# Redesigning a minibinder against a cysteine proteinase inhibitor

The target is a cysteine proteinase inhibitor from Bryopsida.

Target sequence: MLGGKKEVDVQDTNSLEIDELANFAVSEHNNRQNSLEKMNLSKVISCHKQVVSGLMYHFVLEVEQGSQPKQYEAKVWVKPGGASKKLEEFKPKDA

Starting binder: LRRTARRIIRRIVEILIEYRERGGDLEGLNPRYFDQMAEFLADAEDPEEFVRELIDDLAEAFDLPRSIYDELMRAARRILNQ

Backbone model:
Amino acid sequence: MLGGKKEVDVQDTNSLEIDELANFAVSEHNNRQNSLEKMNLSKVISCHKQVVSGLMYHFVLEVEQGSQPKQYEAKVWVKPGGASKKLEEFKPKDA
Amino acid sequence: LRRTARRIIRRIVEILIEYRERGGDLEGLNPRYFDQMAEFLADAEDPEEFVRELIDDLAEAFDLPRSIYDELMRAARRILNQ
């Protein structure tokens, strides 16, 4: 999408859409892992939106795993029309 | 351009809803997505190109028949040229 890129820094953790997508990302990651230690979302550190075919949400998340706080980067793709979404990336921020 | 952007997006949504009511196979339509598309369109440097790409994306995602694609394009262009 030409000219459609925008960044939204999340300072309001009460945004329903952002909370839903961040929890989706953590839940999808947990479901794909064979780990006994599930991640729990602690907070959204940042989020920016990118217009693609749909919307790509780029997150930095703080999660808790095994009583340890960790930071992850996640990409969630919301497909055109907005009803369907997919976790595209979930990786540690500090490699 | 904000009023015009909202009119274009509203018309796109109306056409998609009518298509679904006639038995078209669509996933749900999320108003938040379309509200955001209106905001992006209002700030676009090339609104006509943005609209074309948006309609292309919707047509591919929903596998829209050519008649619906053409209706969307015609309606959007009409509003842009007013």

None of these binders has been made or tested; all structures and binding effects are predictions.

1. The first round changes binder Asn30 to Ser, Phe40 to Val and Leu54 to Phe, and the variant loses to the starting design on predicted affinity. Phe40 spans target Lys6, Val51 and Leu55, whereas valine reaches only Val51. Ser30 drops a hydrogen bond to target Gly82, and position 54 makes no lasting contact either way. The smaller side chain at 40 is a plausible but unproven cause.

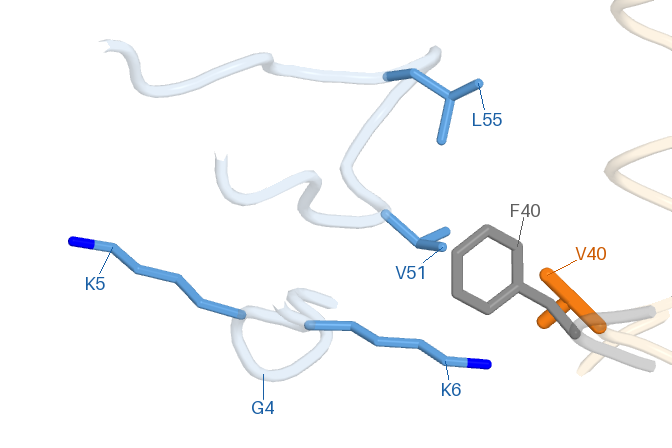
Binder Phe40 to Val, old side chain gray and new orange, with target Gly4, Lys6, Val51 and Leu55 in blue. Dashes in these pictures mark polar contacts in a single prediction; the description keeps to bonds found in a majority of the models.

2. When binder Gln36 to Thr is modeled, the complex is stabilized. Glutamine hydrogen-bonds to target Glu17, Lys49 and Tyr57; threonine gives these up here but stays against Leu55. Binder Phe50 and Glu53 now reach target Val51 and Met1, respectively, although binder Phe40 and Phe62 lose some contact. Perhaps the shorter side chain lets the helices settle differently. This variant becomes the current lead.

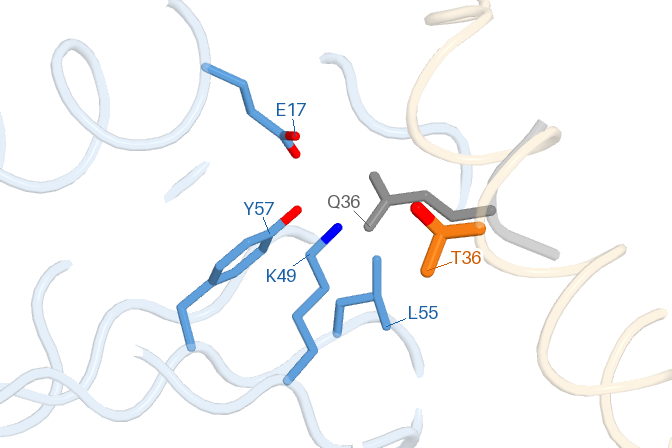
Binder Gln36 to Thr, with target Glu17, Lys49, Leu55 and Tyr57.

3. Binder Phe40 to Tyr, in helix 2, is a predicted step back from the current lead. The ring still meets target Lys6 and Val51 but leaves Lys49, and binder Phe50 comes off target Val51. The added hydroxyl may disturb how the ring sits.

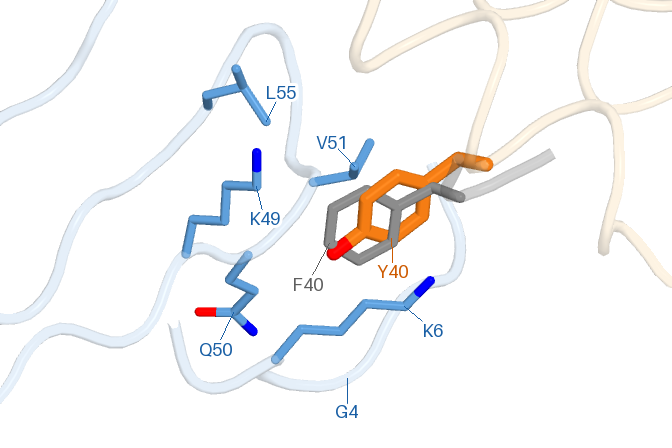
Binder Phe40 to Tyr, with target Lys6, Lys49, Val51 and Leu55.

4. Changing binder Glu53 to Ala, in helix 3, leaves the predicted grip about as it was. The hydrogen bond to the backbone of target Met1 goes, while binder Ala53 and Phe50 both pick up target Leu2. Nonpolar contact may offset the lost bond. The current lead keeps Glu53.

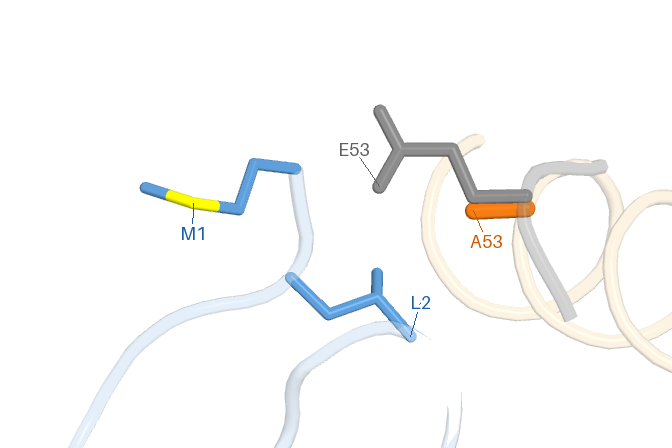
Binder Glu53 to Ala, with target Met1 and Leu2.

5. The binder with Glu39 to Gln roughly matches the current lead in computed binding. Removing this helix 2 charge breaks a salt bridge to target Lys6, and binder Glu53 lets go of target Met1. Neither interaction seems essential, and the change is not kept.

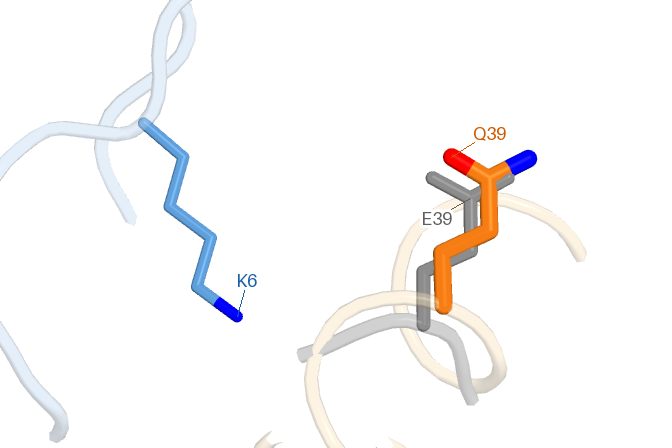
Binder Glu39 to Gln, with target Lys6.

6. With Leu29 to Gln, Arg32 to Leu and Phe40 to His in place, the binder is expected to bind far worse. In the current lead, Leu29 grazes target Gly81, Arg32 lies against target Glu17, and Phe40 covers target Lys6, Lys49 and Val51. The variant cannot be placed reliably, so contacts cannot tell us which change matters.

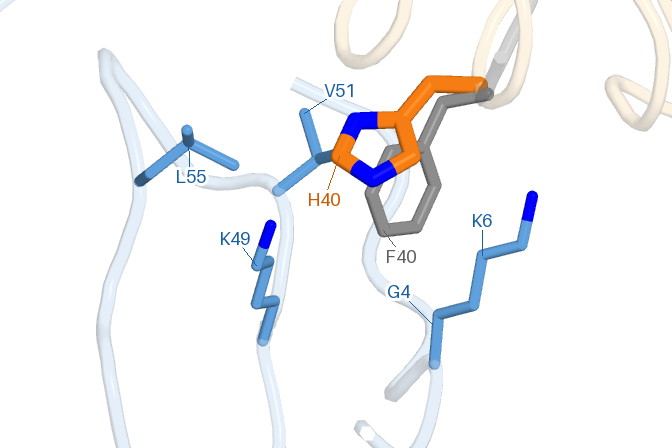
Binder Phe40 to His, overlaid on the earlier design's pose, with target Lys6, Lys49, Val51 and Leu55.

7. Binder Asn30 to Ser, now alone, about ties with the current lead on predicted affinity. This loop residue loses its hydrogen bond to target Gly82 but keeps its backbone pairing with target Gly81, so the side-chain bond looks dispensable. That shifts suspicion in round 1 toward the other two changes. Asn30 stays.

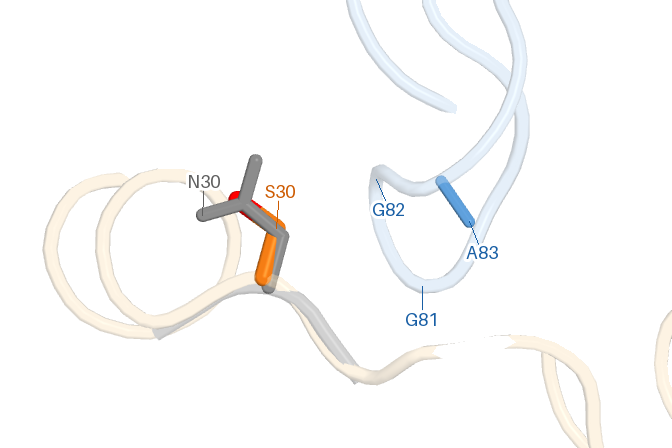
Binder Asn30 to Ser, with target Gly81, Gly82 and Ala83.

8. When binder Arg32 to Lys, Tyr33 to Met and Leu54 to Phe are modeled together, the complex is greatly destabilized. Tyr33 normally lies across two target loops, touching Gly54, Leu55 and Pro80 through Gly82. A flat ring suits the exposed backbone of glycines, so its loss is a likely cause, but the changes are not separated and no dependable bound structure emerges.

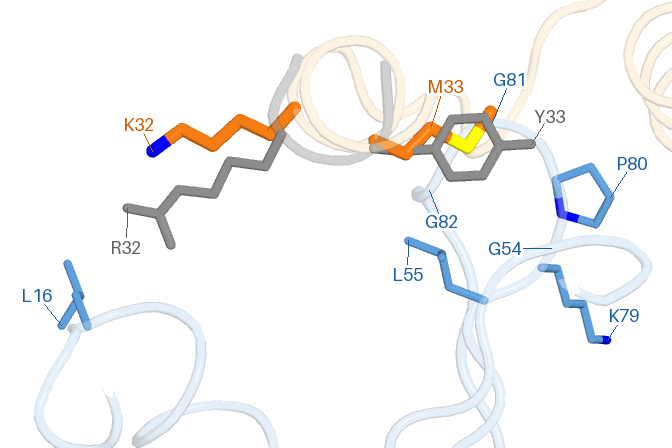
Binder Tyr33 to Met and Arg32 to Lys, overlaid on the earlier design's pose, with target Leu16, Leu55, Pro80 and Gly81.

9. Binder Phe40 to His by itself is a large predicted regression. Like tyrosine, histidine keeps target Lys6 and Val51 but loses Lys49; the salt bridge from binder Glu39 also goes. The patch seems to want a large, nonpolar ring against its valine and the hydrocarbon stems of its lysines. This change could be enough to explain round 6.

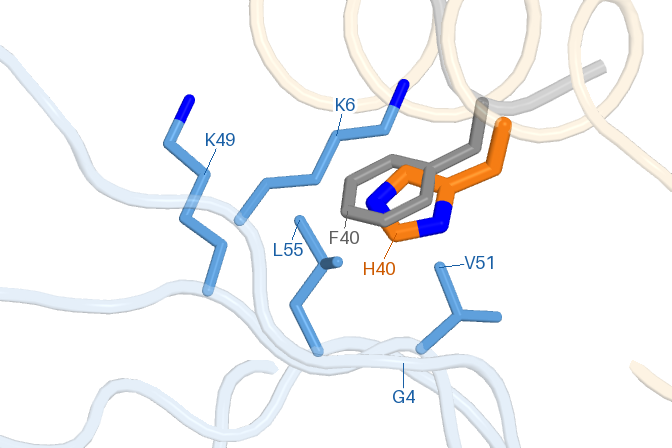
Binder Phe40 to His, with target Lys6, Lys49, Val51 and Leu55.

10. Changing binder Asn30 to Met loosens the predicted grip sharply. The backbone bond to target Gly81 survives, and methionine even adds contact with target Ala83. The hydrogen bond to target Gly82 is lost, but serine loses that harmlessly, so the contacts do not explain the drop. This binder loop may prefer a short, polar residue.

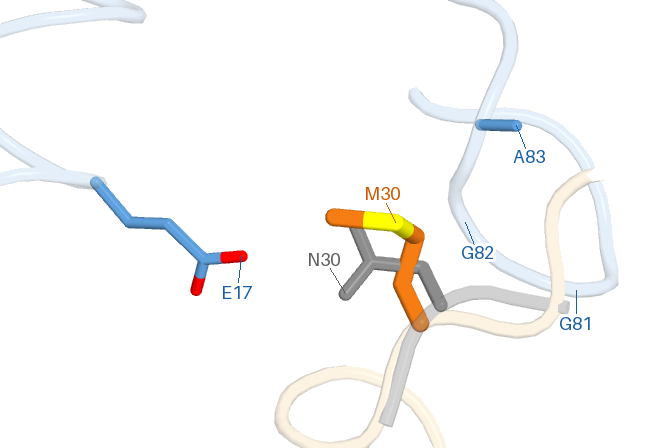
Binder Asn30 to Met, with target Glu17, Gly81, Gly82 and Ala83.

11. The binder with Met37 to Ala falls far short of the current lead in predicted binding. Met37 reaches from helix 2 to target Leu55, and with only a methyl group left there, the binder finds no convincing position. Methionine probably fills hydrophobic space that supports the interface, the binder's own fold, or both.

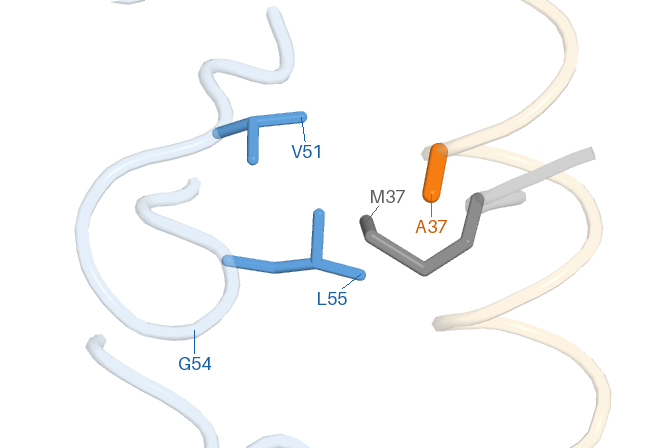
Binder Met37 to Ala, with target Val51, Gly54 and Leu55.

12. With Phe34 to Thr, Phe40 to Glu and Glu49 to Leu, the binder is expected to bind much more weakly. It gives up the rings facing target Gly81 and Val51, while Glu49 has no persistent target contact to lose. A charge at 40 would suit that patch poorly, but the bound arrangement is uncertain and no single change can be blamed.

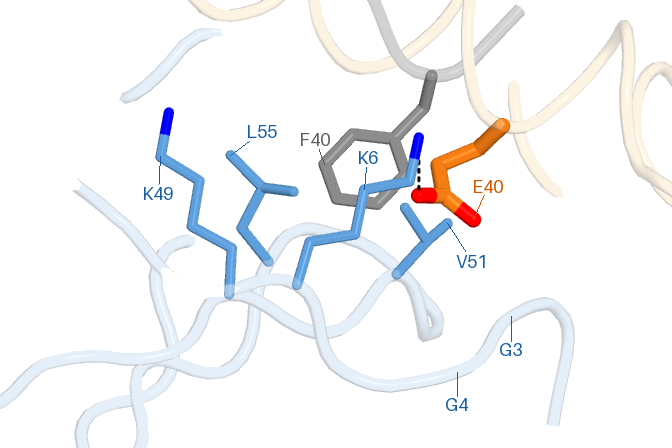
Binder Phe40 to Glu, with target Lys6, Lys49, Val51 and Leu55.

13. Binder Phe62 to Leu comes out about level with the current lead on predicted affinity. This helix 3 ring only brushes target Pro80 and Gly81, and leucine still skims Pro80. So marginal a contact apparently needs no aromatic ring. Phe62 is retained.

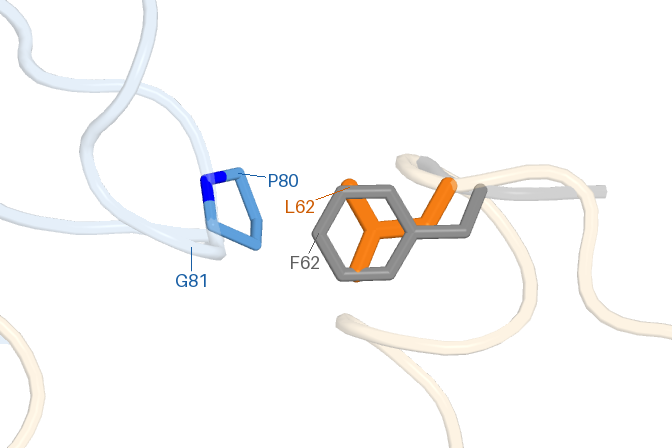
Binder Phe62 to Leu, with target Pro80 and Gly81.

14. Binder Glu27 to Gln, Leu29 to Tyr and Tyr33 to Leu together strongly destabilize the modeled complex. Beforehand, loop residue Glu27 hydrogen-bonds to target Ser84 and Leu29 hardly reaches the target; afterward, the placement is too doubtful to read. Losing the broad Tyr33 contact is again the suspect, though the loop changes may contribute.

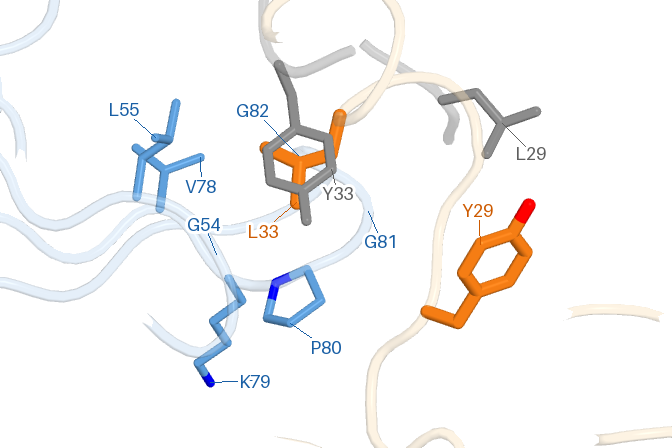
Binder Tyr33 to Leu and Leu29 to Tyr, with target Gly54, Leu55, Pro80 and Gly81.

15. Binder Tyr33 to Ser, Phe34 to Asn and Ala61 to Trp amount to a major predicted setback. Two rings are removed from around target Gly81, and a bulky one replaces the methyl against target Pro80. Lost packing and crowding are both plausible, but there is no trustworthy complex to distinguish them.

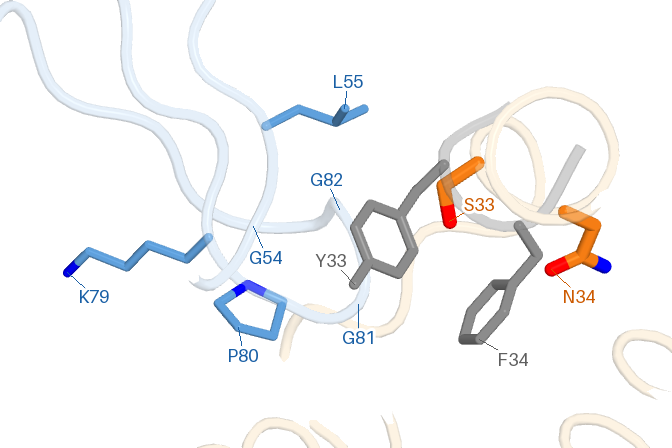
Binder Tyr33 to Ser and Phe34 to Asn, overlaid on the earlier design's pose, with target Gly54, Leu55, Pro80 and Gly81.

16. Changing binder Leu1 to Met, Asn30 to Asp and Ala61 to Gln tightens the predicted grip, and all three are kept. Asp30 preserves the backbone bond to target Gly81 without the hydrogen bond to Gly82. Gln61, like alanine, rests on target Pro80, binder Phe62 regains target Gly81, and binder residue 1 stays clear of the interface. These modest shifts do not single out a cause.

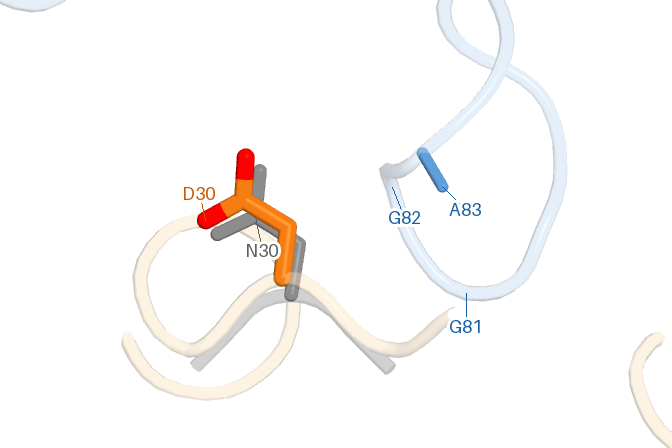
Binder Asn30 to Asp, with target Gly81, Gly82 and Ala83.

The best design overall carries Leu1 to Met, Asn30 to Asp, Gln36 to Thr and Ala61 to Gln. It is predicted to bind far better than the starting binder, with a confidently modeled interface.

Final binder: MRRTARRIIRRIVEILIEYRERGGDLEGLDPRYFDTMAEFLADAEDPEEFVRELIDDLAEQFDLPRSIYDELMRAARRILNQ

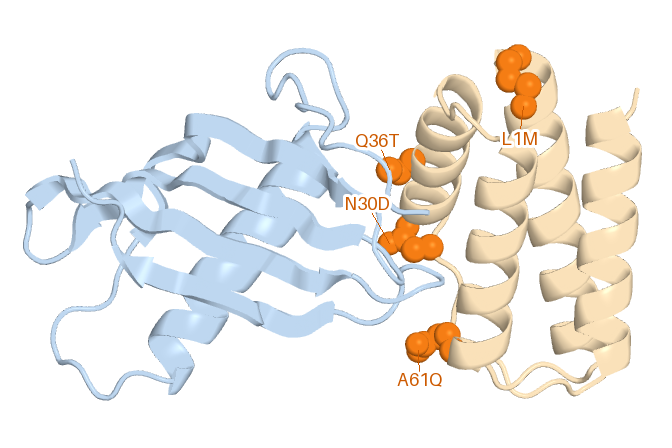
The final complex, target pale blue and binder pale orange, with side chains that differ from the start as orange spheres.

The predictions favor an interface carried by the large side chains of binder helix 2. Single changes make the clearest case for Phe40 against target Lys6, Lys49 and Val51, and for Met37 against target Leu55. Avoid shrinking either, or adding polarity at 40. Binder Tyr33 and Phe34, on the target's glycine-rich loop surface, are probably best left aromatic, though they are only ever replaced alongside other residues.

Around this core, the models prefer compact polar residues. At binder position 36, threonine beats glutamine, touching target Leu55 and, in the final complex, hydrogen-bonding to target Lys49. Position 30 pairs its backbone with target Gly81 and accepts asparagine, serine or, in combination, aspartate; avoid methionine there.

The rim appears more forgiving. Binder Asp57, Leu58 and Gln61 gather around target Pro80, and positions 39, 53 and 62 each tolerate the substitution tried. Salt bridges link binder Arg32 to target Glu20, and binder Glu39 and Asp43 to target Lys6, but predicted binding seems to depend more on well-fitted nonpolar side chains than on any polar contact removed here.